# Editing a minibinder against an AraC effector-binding domain-containing protein from Jeotgalibacillus

Target sequence: MNVTIENATFHLIGLTGKSLFKDFGHEVPSLASRFLRRISEIPVHTGVEAGIYEPYNPNKVHGLFHVGILTEKKPSFVPDGLTMIEVSGRYAVGTGKMSSISEVHQQLNDWITSKGHIRSDKDYIIETYHPEPDGERVTIYLPLQLRN

Starting binder, 64 residues: QNYIEKYLKRRFYKYLYFYEEEGSDELLEEIIDYTEEVYEEYDDEELYEEFKNQIEKALEKRKR

Co-folded model of the target and the binder:
């Protein structure tokens, strides 16, 4: 897997949820489905769906998550009941099949450690979803801890 | 349309990811239940077999 380090800013229009971390696997797709029913209310966007998640933290039981669609710049209008979030950071970035998402996360974490970087345990994780004829691919952005 | 299958698969693989990280029997049971529910609702044999095969692979990884 090819890993890069990128400075990136994400603008997402979507829905925000909060649940137990153990429930993300159920709650996130449910929220994404609710958002997709309203996507036609957003005329200008990239077409790239994304999930933005708080990382697991042993000091917390609940985490925030955001599901929606990316825009290139801050939108001038957000429909009632939807939210906009802007997330920026420095990321280790890798891509793979959605069916191999665990391996993508693991390879990214291993790569980060092997290069002497430290993964942030508080900043958002970003996943972007890219449909292909033979399956969906996921790009994962793991936030790196900044030194000062 | 295609986004329904995409949503079902995305949910399944996120579940499986969490199972591979935590190894909880409760989460495994949820994944199995979800797989059966998807089959009962959509009657998609190919998807059902894909999910079952992936569950078996995850179980084999954890037997060590």
């Amino acid at each position: 897997m090819n890993v890069t380090i990128e400075n990136a800013t994400f603008h997402l229009i979507g829905l925000t949820g909060k649940s137990l971390f153990k429930d993300f696997g159920h709650e996130v797709p449910s929220l994404a489905s609710r958002f997709l029913r309203r996507i036609s209310e957003i005329p200008v966007h990239t077409g790239v769906e994304a999930g933005i998640y708080e990382p697991y933290n042993p000091n917390k039981v609940h985490g925030l998550f955001h599901v929606g669609i990316l825009t290139e710049k801050k939108p001038s209008f957000v429909p009632d009941g939807l939210t906009m979030i802007e997330v920026s950071g420095r990321y280790a970035v890798g891509t793979g099949k959605m069916s191999s998402i665990s391996e993508v996360h693991q390879q990214l974490n291993d790569w980060i450690t092997s290069k002497g970087h430290i993964r942030s345990d508080k900043d958002y994780i970003i996943e972007t979803y890219h449909p292909e004829p033979d399956g969906e691919r996921v790009t994962i952005y793991l936030p790196l801890q900044l030194r000062n | 349309q295609n986004y329904i299958e995409k949503y079902l698969k995305r949910r399944f693989y996120k579940y499986l990811y969490f199972y591979e990280e935590e190894g909880s029997d409760e989460l495994l049971e949820e994944i199995i239940d979800y797989t059966e529910e998807v089959y009962e609702e959509y009657d998609d044999e190919e998807l059902y077999e894909e999910f079952k095969n992936q569950i078996e692979k995850a179980l084999e990884k954890r037997k060590r």

All structures and binding effects here are model predictions, and experiments might show something different.

## Trial 1: R10Y/K14P/Y17Q

All three edits fell in the binder's first helix. Arg10 formed salt bridges with the target's Glu49 and Glu136 and lay against Met98 and Tyr129. Lys14 paired with target Glu127 and touched Met98, while Tyr17 rested on target Ile101, Ser102 and His105.

With R10Y/K14P/Y17Q introduced, the predicted verdict for binding was impairment. The variant could not be placed reliably on the target, and the starting design remained the parent, the best design so far. Losing positive charges and putting proline into a helix could both have contributed.

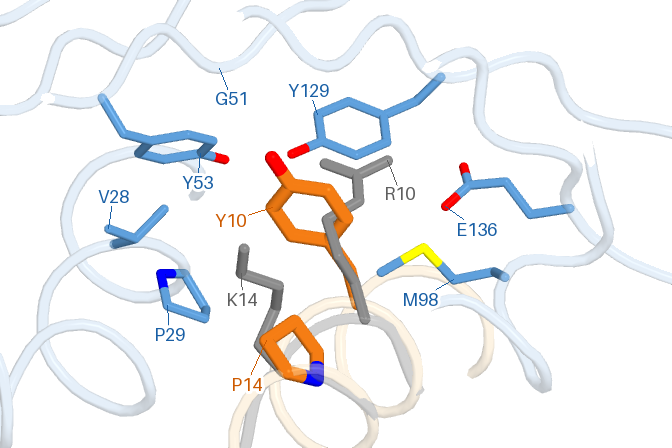
R10Y and K14P overlaid on the parent's pose near target Met98, Tyr129 and Glu136, with old side chains gray, new ones orange and target residues blue. Only one of the repeated predictions is pictured each time, with dashes for its possible hydrogen bonds; the text goes by what most predictions agree on, which may be fewer bonds.

## Trial 2: K6E/R10L/Y17I

Binder Lys6 formed a salt bridge with the target's Glu49 and touched Pro131. It was replaced together with the glutamate-pairing Arg10 and with Tyr17, which lay on the target helix bearing Ser102.

Variant K6E/R10L/Y17I had lower predicted affinity than the parent and was dropped. No dependable binding geometry emerged. Removing positive charge and adding negative charge beside target Glu49 was a plausible cause, although no edit was isolated.

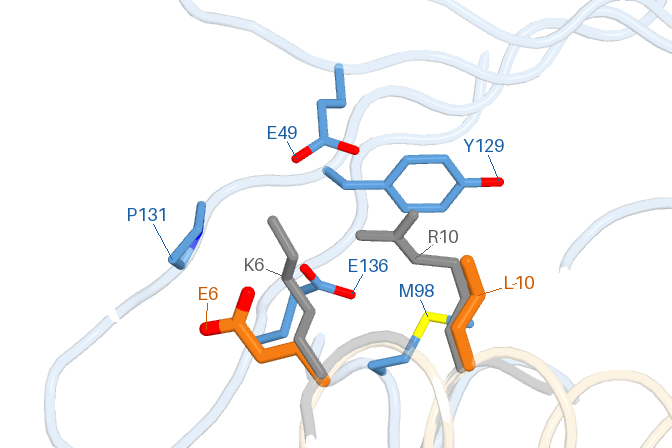
R10L and K6E overlaid on the parent's pose near target Glu49, Pro131 and Glu136.

## Trial 3: Y7F

Tyr7, in the binder's first helix, leaned against the target's Ser33. The edit removed only its hydroxyl group.

The computed outcome of Y7F was no real change in binding, so the parent stayed. Phe7 kept the contact with target Ser33 and also reached Leu36, suggesting that the hydroxyl contributed little.

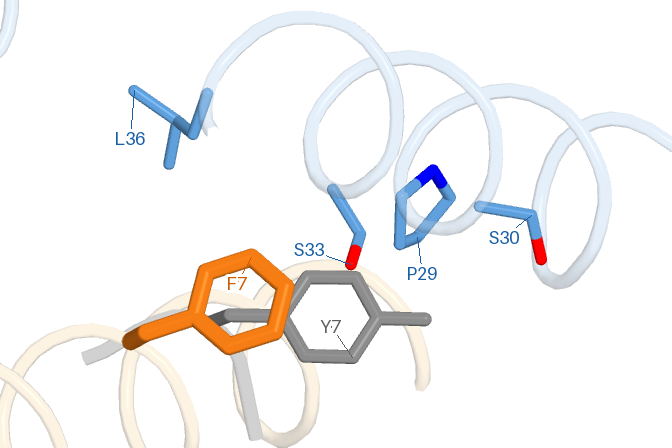
Y7F beside target Ser33 and Leu36.

## Trial 4: K6I

Binder Lys6, which paired with target Glu49 and lay against Pro131, was exchanged for a branched, uncharged side chain.

The K6I change seemed to help predicted binding greatly, and the variant became the parent. Ile6 gave up the salt bridge but stayed against target Pro131, while binder Phe18 gained a contact with target Val28. A compact hydrophobic group probably suited the proline ring better than flexible lysine did. Exposed salt bridges often yield little, because both charges must shed water to pair.

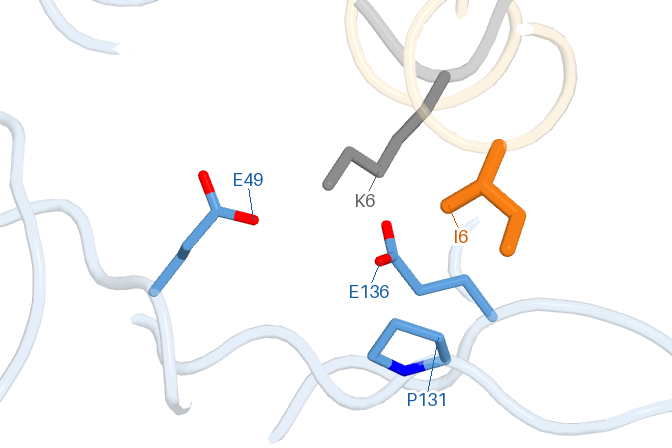
K6I among target Glu49, Pro131 and Glu136.

## Trial 5: Y7R/Y17F/E20N

In this parent, the binder's Tyr7 touched target Leu36, Tyr17 lay on target Ile101, Ser102 and His105, and Glu20 hydrogen-bonded to target Ser102.

Y7R/Y17F/E20N rendered the binder more potent at binding in the prediction, and all three edits were carried forward. Arg7 kept the contact with target Leu36 and formed a salt bridge with Glu49, the former partner of binder Lys6. Phe17 held target Ser102 and His105 but not Ile101, Asn20 preserved the hydrogen bond, and Ile6 reached target Glu136. The new charge pair may have helped, but the credit belonged to the set.

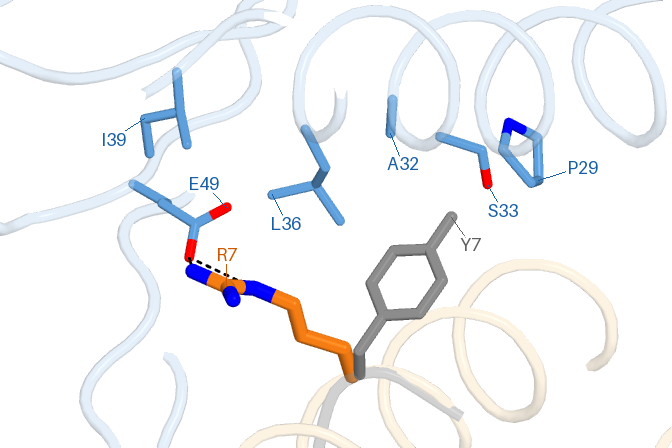
Y7R near target Leu36 and Glu49.

## Trial 6: Q1M/F18Y

Gln1, at the binder's N-terminus, had no lasting contact with the target. Phe18, late in the first helix, covered target Phe24, Gly25 and Val28.

With Q1M/F18Y introduced, the predicted verdict was improvement, and this variant became the parent. Met1 settled against target Pro131 and Glu132, and Tyr18 covered the same patch as before. Binder Tyr3 also reached target Pro131, and Phe17 regained target Ile101. Fuller burial of the proline offered one explanation, though neither edit was tested alone.

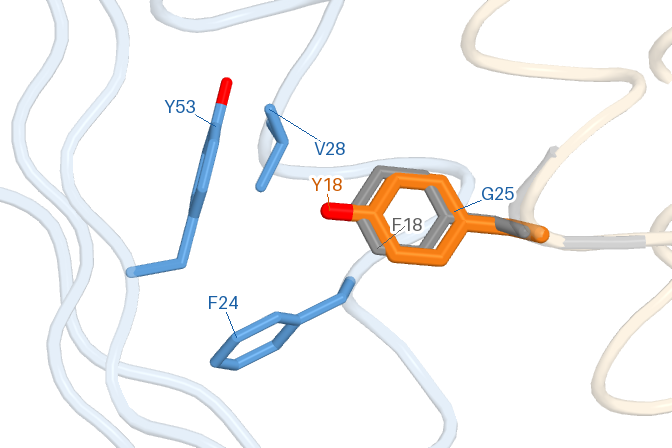
F18Y beside target Phe24, Gly25 and Val28.

## Trial 7: Y18E

The ring of binder Tyr18 lay across target Phe24, Gly25 and Val28. The edit put a carboxylate in its place.

Variant Y18E had far lower predicted affinity than the parent and was discarded. Glu18 only grazed target Phe21, Phe24 and Gly25, and the binder's Met1 and Tyr3 left target Pro131. A new salt bridge from binder Glu26 to target Lys22 did not compensate. This nonpolar patch, left open by glycine's lack of a side chain, apparently suited a flat ring much better than a charge.

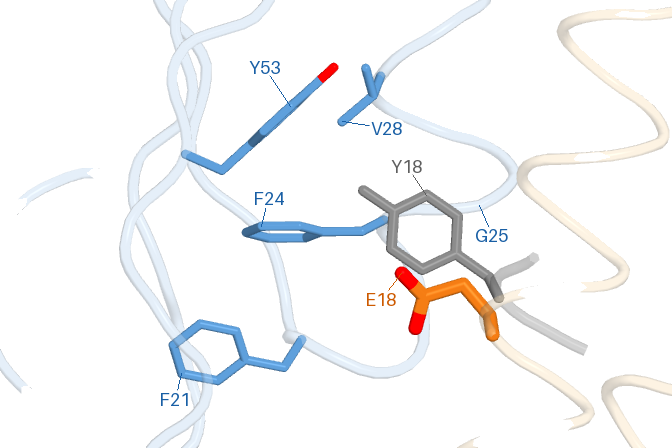
Y18E near target Phe21, Phe24, Gly25 and Val28.

## Trial 8: R11L/Y15M/E26R

In the binder's first helix, Arg11 touched target Pro29 and hydrogen-bonded to Ser33, while Tyr15 lay on target Gly25 and Pro29. Glu26, in the second helix, had no regular target partner.

The computed outcome of R11L/Y15M/E26R was essentially unchanged binding, and the parent was retained. Leu11 and Met15 both touched target Pro29, but the Ser33 hydrogen bond and Gly25 contact were gone, and Arg26 found no partner. Nonpolar contact with the proline may have sufficed in this combination.

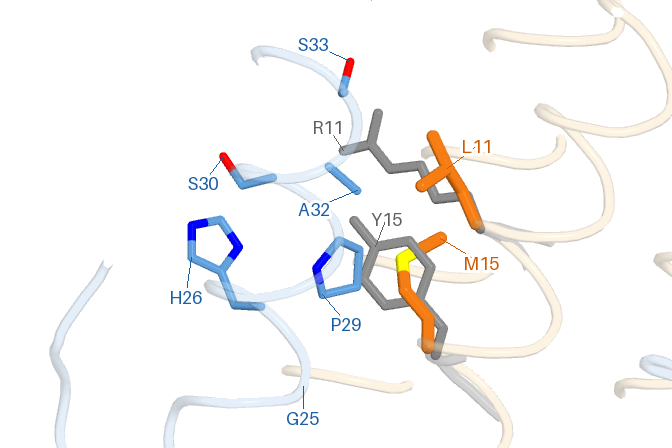
R11L and Y15M around target Gly25, Pro29 and Ser33.

## Trial 9: L27T/K63A

Leu27, in the binder's second helix, rested against target Gly25. Lys63, in the third helix, did not engage the target.

The L27T/K63A change seemed to hurt predicted binding and was not kept. Thr27 merely brushed target Lys22, and Ala63 remained unengaged. Binder Met1 and Tyr3 left target Pro131, with Met1 moving to Pro133 and Gly135. The lost cover over target Gly25 was the likelier cause.

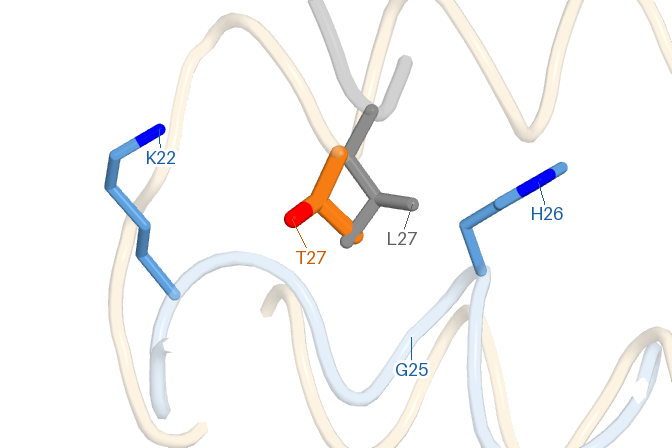
L27T near target Lys22, Gly25 and His26.

## Trial 10: E26R

This edit reversed the charge of binder Glu26, which made no persistent contact with the target.

E26R left the binder about as potent at binding as the parent in the prediction, and it was not adopted. Arg26 came only fleetingly against target Asp23 and His26. The position probably lay too far toward the rim for its charge to matter much.

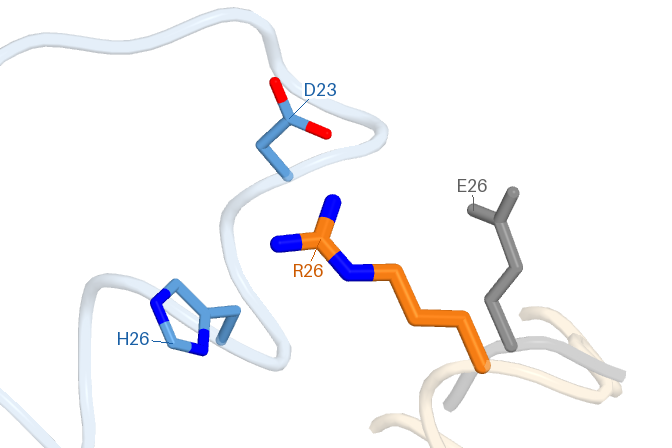
E26R near target Asp23 and His26.

## Trial 11: R10Y/Y18W/E22V

Binder Arg10 bridged target Glu49 and Glu136, and Tyr18 covered target Phe24, Gly25 and Val28. Glu22, at the end of the binder's first helix, touched target Lys22.

With R10Y/Y18W/E22V introduced, the predicted verdict was severe impairment, so the parent stood. The binder shifted on the target. Tyr10 touched target Pro29, Ala32, Met98 and Tyr129 but formed no salt bridges. Trp18 lost target Val28, Val22 met target Phe21, Lys22 and Tyr56, and Met1 and Tyr3 left target Pro131. The added nonpolar contacts apparently could not make up for these losses.

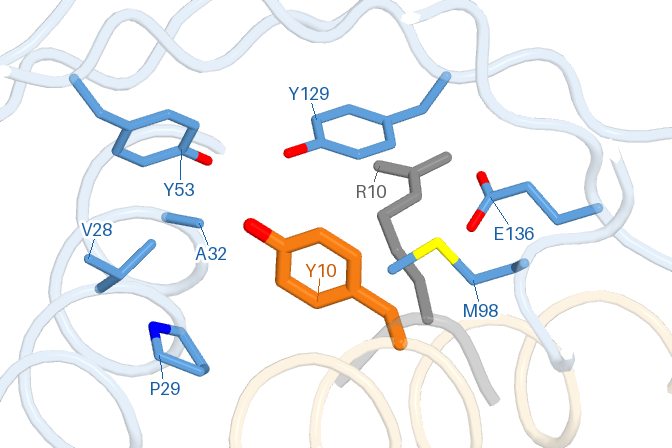
R10Y among target Pro29, Ala32, Met98, Tyr129 and Glu136.

## Trial 12: R7M/R10N/Y13F

The binder's Arg7 and Arg10 both paired with target Glu49, and Arg10 also with Glu136. Tyr13, a turn further along the helix, lay on target Met98 and Ser99.

Variant R7M/R10N/Y13F had much lower predicted affinity than the parent and was set aside. Its position on the target was uncertain. Leaving the target's glutamates without either arginine seemed a likelier cause than losing the tyrosine hydroxyl.

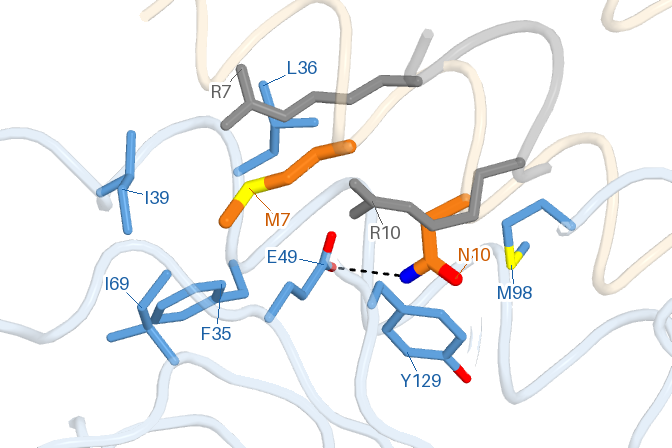
R10N and R7M near target Leu36, Glu49, Met98 and Tyr129.

## Trial 13: L27T

Binder Leu27, which touched target Gly25, was now changed on its own.

The computed outcome of L27T was a loss of binding, and the parent kept its leucine. Thr27 made no stable contact, and Met1 and Tyr3 again left target Pro131. Threonine, shorter and more polar, probably could not reach the exposed backbone at Gly25. This edit was enough to account for the loss in trial 9.

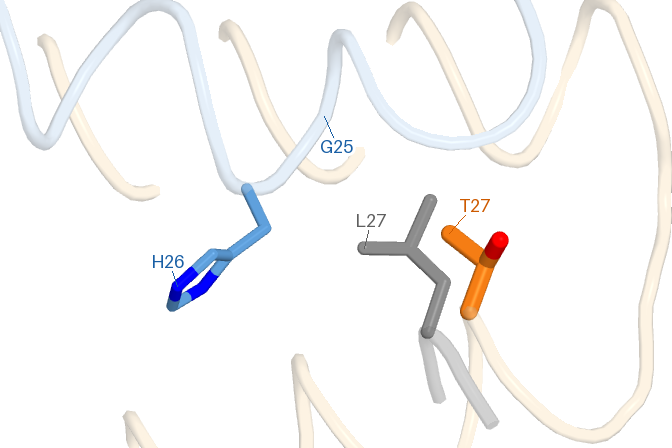
L27T beside target Gly25 and His26.

## Trial 14: R10D/Y13S/N20S

Along the binder's first helix, Arg10 paired with target Glu49 and Glu136, Tyr13 covered target Met98 and Ser99, and Asn20 hydrogen-bonded to target Ser102.

The R10D/Y13S/N20S change seemed to hurt predicted binding badly and was rejected. No trustworthy complex was obtained. Asp10 would have faced like charges, and the serines would have offered less surface, so several causes were possible.

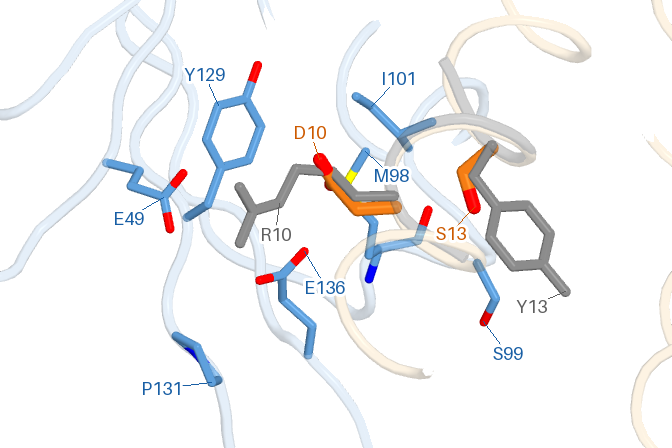
R10D and Y13S overlaid on the parent's pose near target Glu49, Met98, Ser99 and Glu136.

## Trial 15: L27T/E30S

Both edits lay in the binder's second helix, where Leu27 touched target Gly25 and Glu30 lay against and hydrogen-bonded to target His26.

L27T/E30S rendered the binder less potent at binding in the prediction, and the parent remained. Thr27 only skimmed target Lys22, Ser30 had no partner, and Met1 left target Pro131 and Glu132. Because L27T was already unfavorable alone, the share due to E30S was unclear.

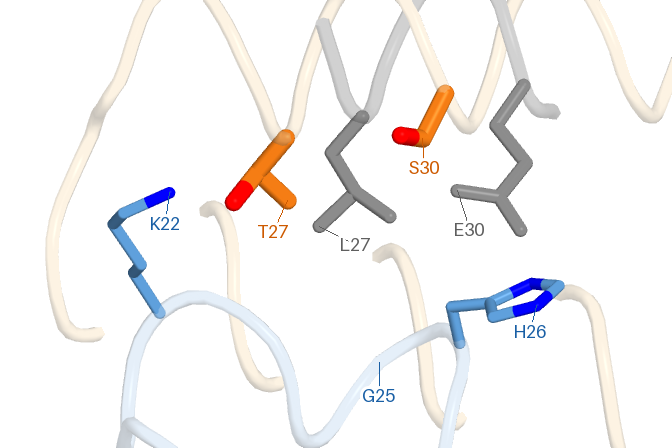
L27T and E30S near target Lys22, Gly25 and His26.

## Trial 16: R11L/E26R

Binder Arg11, which touched target Pro29 and hydrogen-bonded to Ser33, was replaced along with the unengaged Glu26. Tyr15 stayed in place.

With R11L/E26R introduced, the predicted verdict was heavy impairment, and neither edit was kept. The variant found no convincing position on the target. Since E26R alone was neutral, suspicion fell on R11L. Yet the same pair had been tolerated alongside Y15M in trial 8, a difference the contacts did not explain.

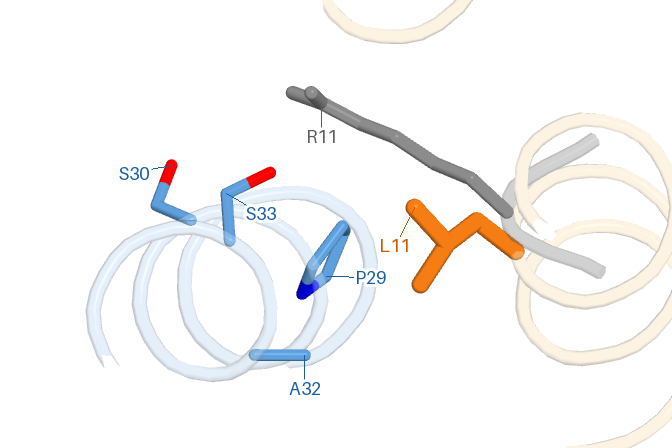
R11L near target Pro29 and Ser33.

## Trial 17: E30S/Y34H

In the binder's second helix, Glu30 hydrogen-bonded to target His26, whereas Tyr34 had no consistent target contact.

Variant E30S/Y34H had far lower predicted affinity than the parent and was dropped. Ser30 scarcely reached target His26, and His34 made no contact. Binder Glu26 came close to the like-charged target Asp23, while Met1 and Tyr3 left target Pro131. The lost hydrogen bond and the repulsion may both have contributed.

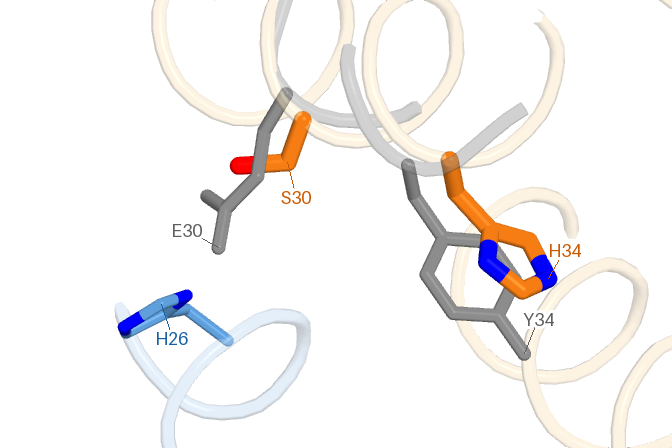
E30S and Y34H with target His26.

## Trial 18: E30S

Binder Glu30, the hydrogen-bond partner of target His26, was shortened to serine with no other edit.

The computed outcome of E30S was a loss of binding, so the parent was retained. Ser30 was apparently too short to reach target His26, and binder Tyr3 traded target Pro131 for a hydrogen bond with Glu49. The milder loss than in trial 17 suggested that Y34H had added a cost, perhaps within the binder's own fold.

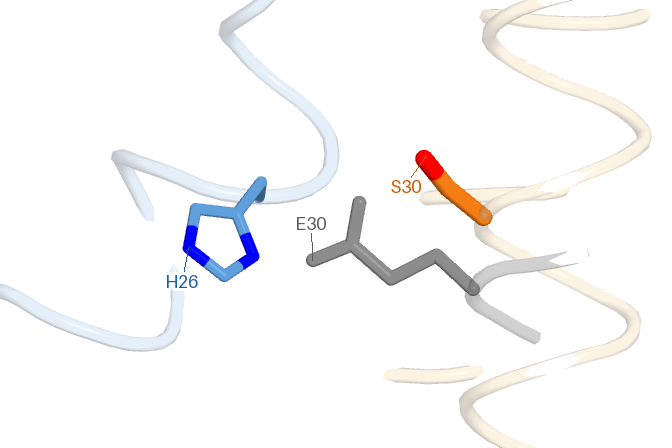
E30S beside target His26.

## The final design

The best design was the trial 6 variant, carrying Q1M/K6I/Y7R/Y17F/F18Y/E20N. It was predicted to bind far better than the start, with a confidently modelled interface.

Final sequence: MNYIEIRLKRRFYKYLFYYNEEGSDELLEEIIDYTEEVYEEYDDEELYEEFKNQIEKALEKRKR

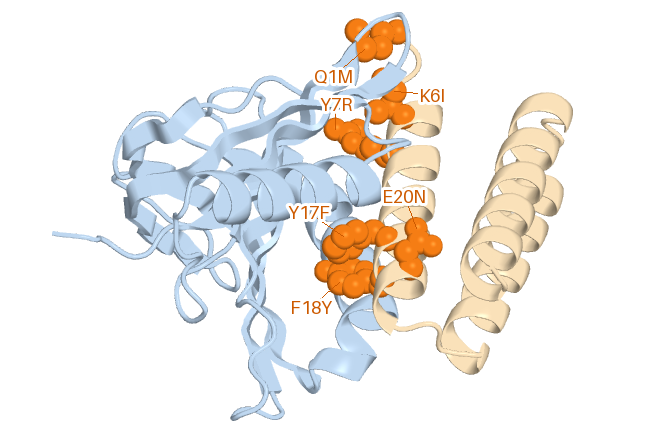
The final complex, with the target pale blue, the binder pale orange and side chains that differ from the start as orange spheres.

## What this target wants from a binder

The predictions favored an interface carried by the binder's first helix, with positive charges facing the target's glutamates: Arg7 at Glu49, Arg10 at Glu49 and Glu136, and Lys14 at Glu127. Every variant lacking Arg10 fared worse, although each carried other edits too.

Around these charges, the predictions favored nonpolar cover. Ile6 on target Pro131 gave the clearest gain, and binder Met1 and Tyr3 joined it there. Aromatic rings sat at binder position 13 on target Met98, at 17 on Ile101, Ser102 and His105, and at 18 on Phe24, Gly25 and Val28, where tyrosine or phenylalanine served. Binder Asn20 supplied a hydrogen bond to target Ser102, and Arg11 one to Ser33. The second helix needed reach, with Leu27 on target Gly25 and Glu30 on His26, while binder position 26 accepted either charge.

The predictions argued against a carboxylate at binder position 18, shorter side chains at 27 or 30, leucine at 11 while Tyr15 remained, and combinations that stripped positive charge from the face meeting the target's glutamates.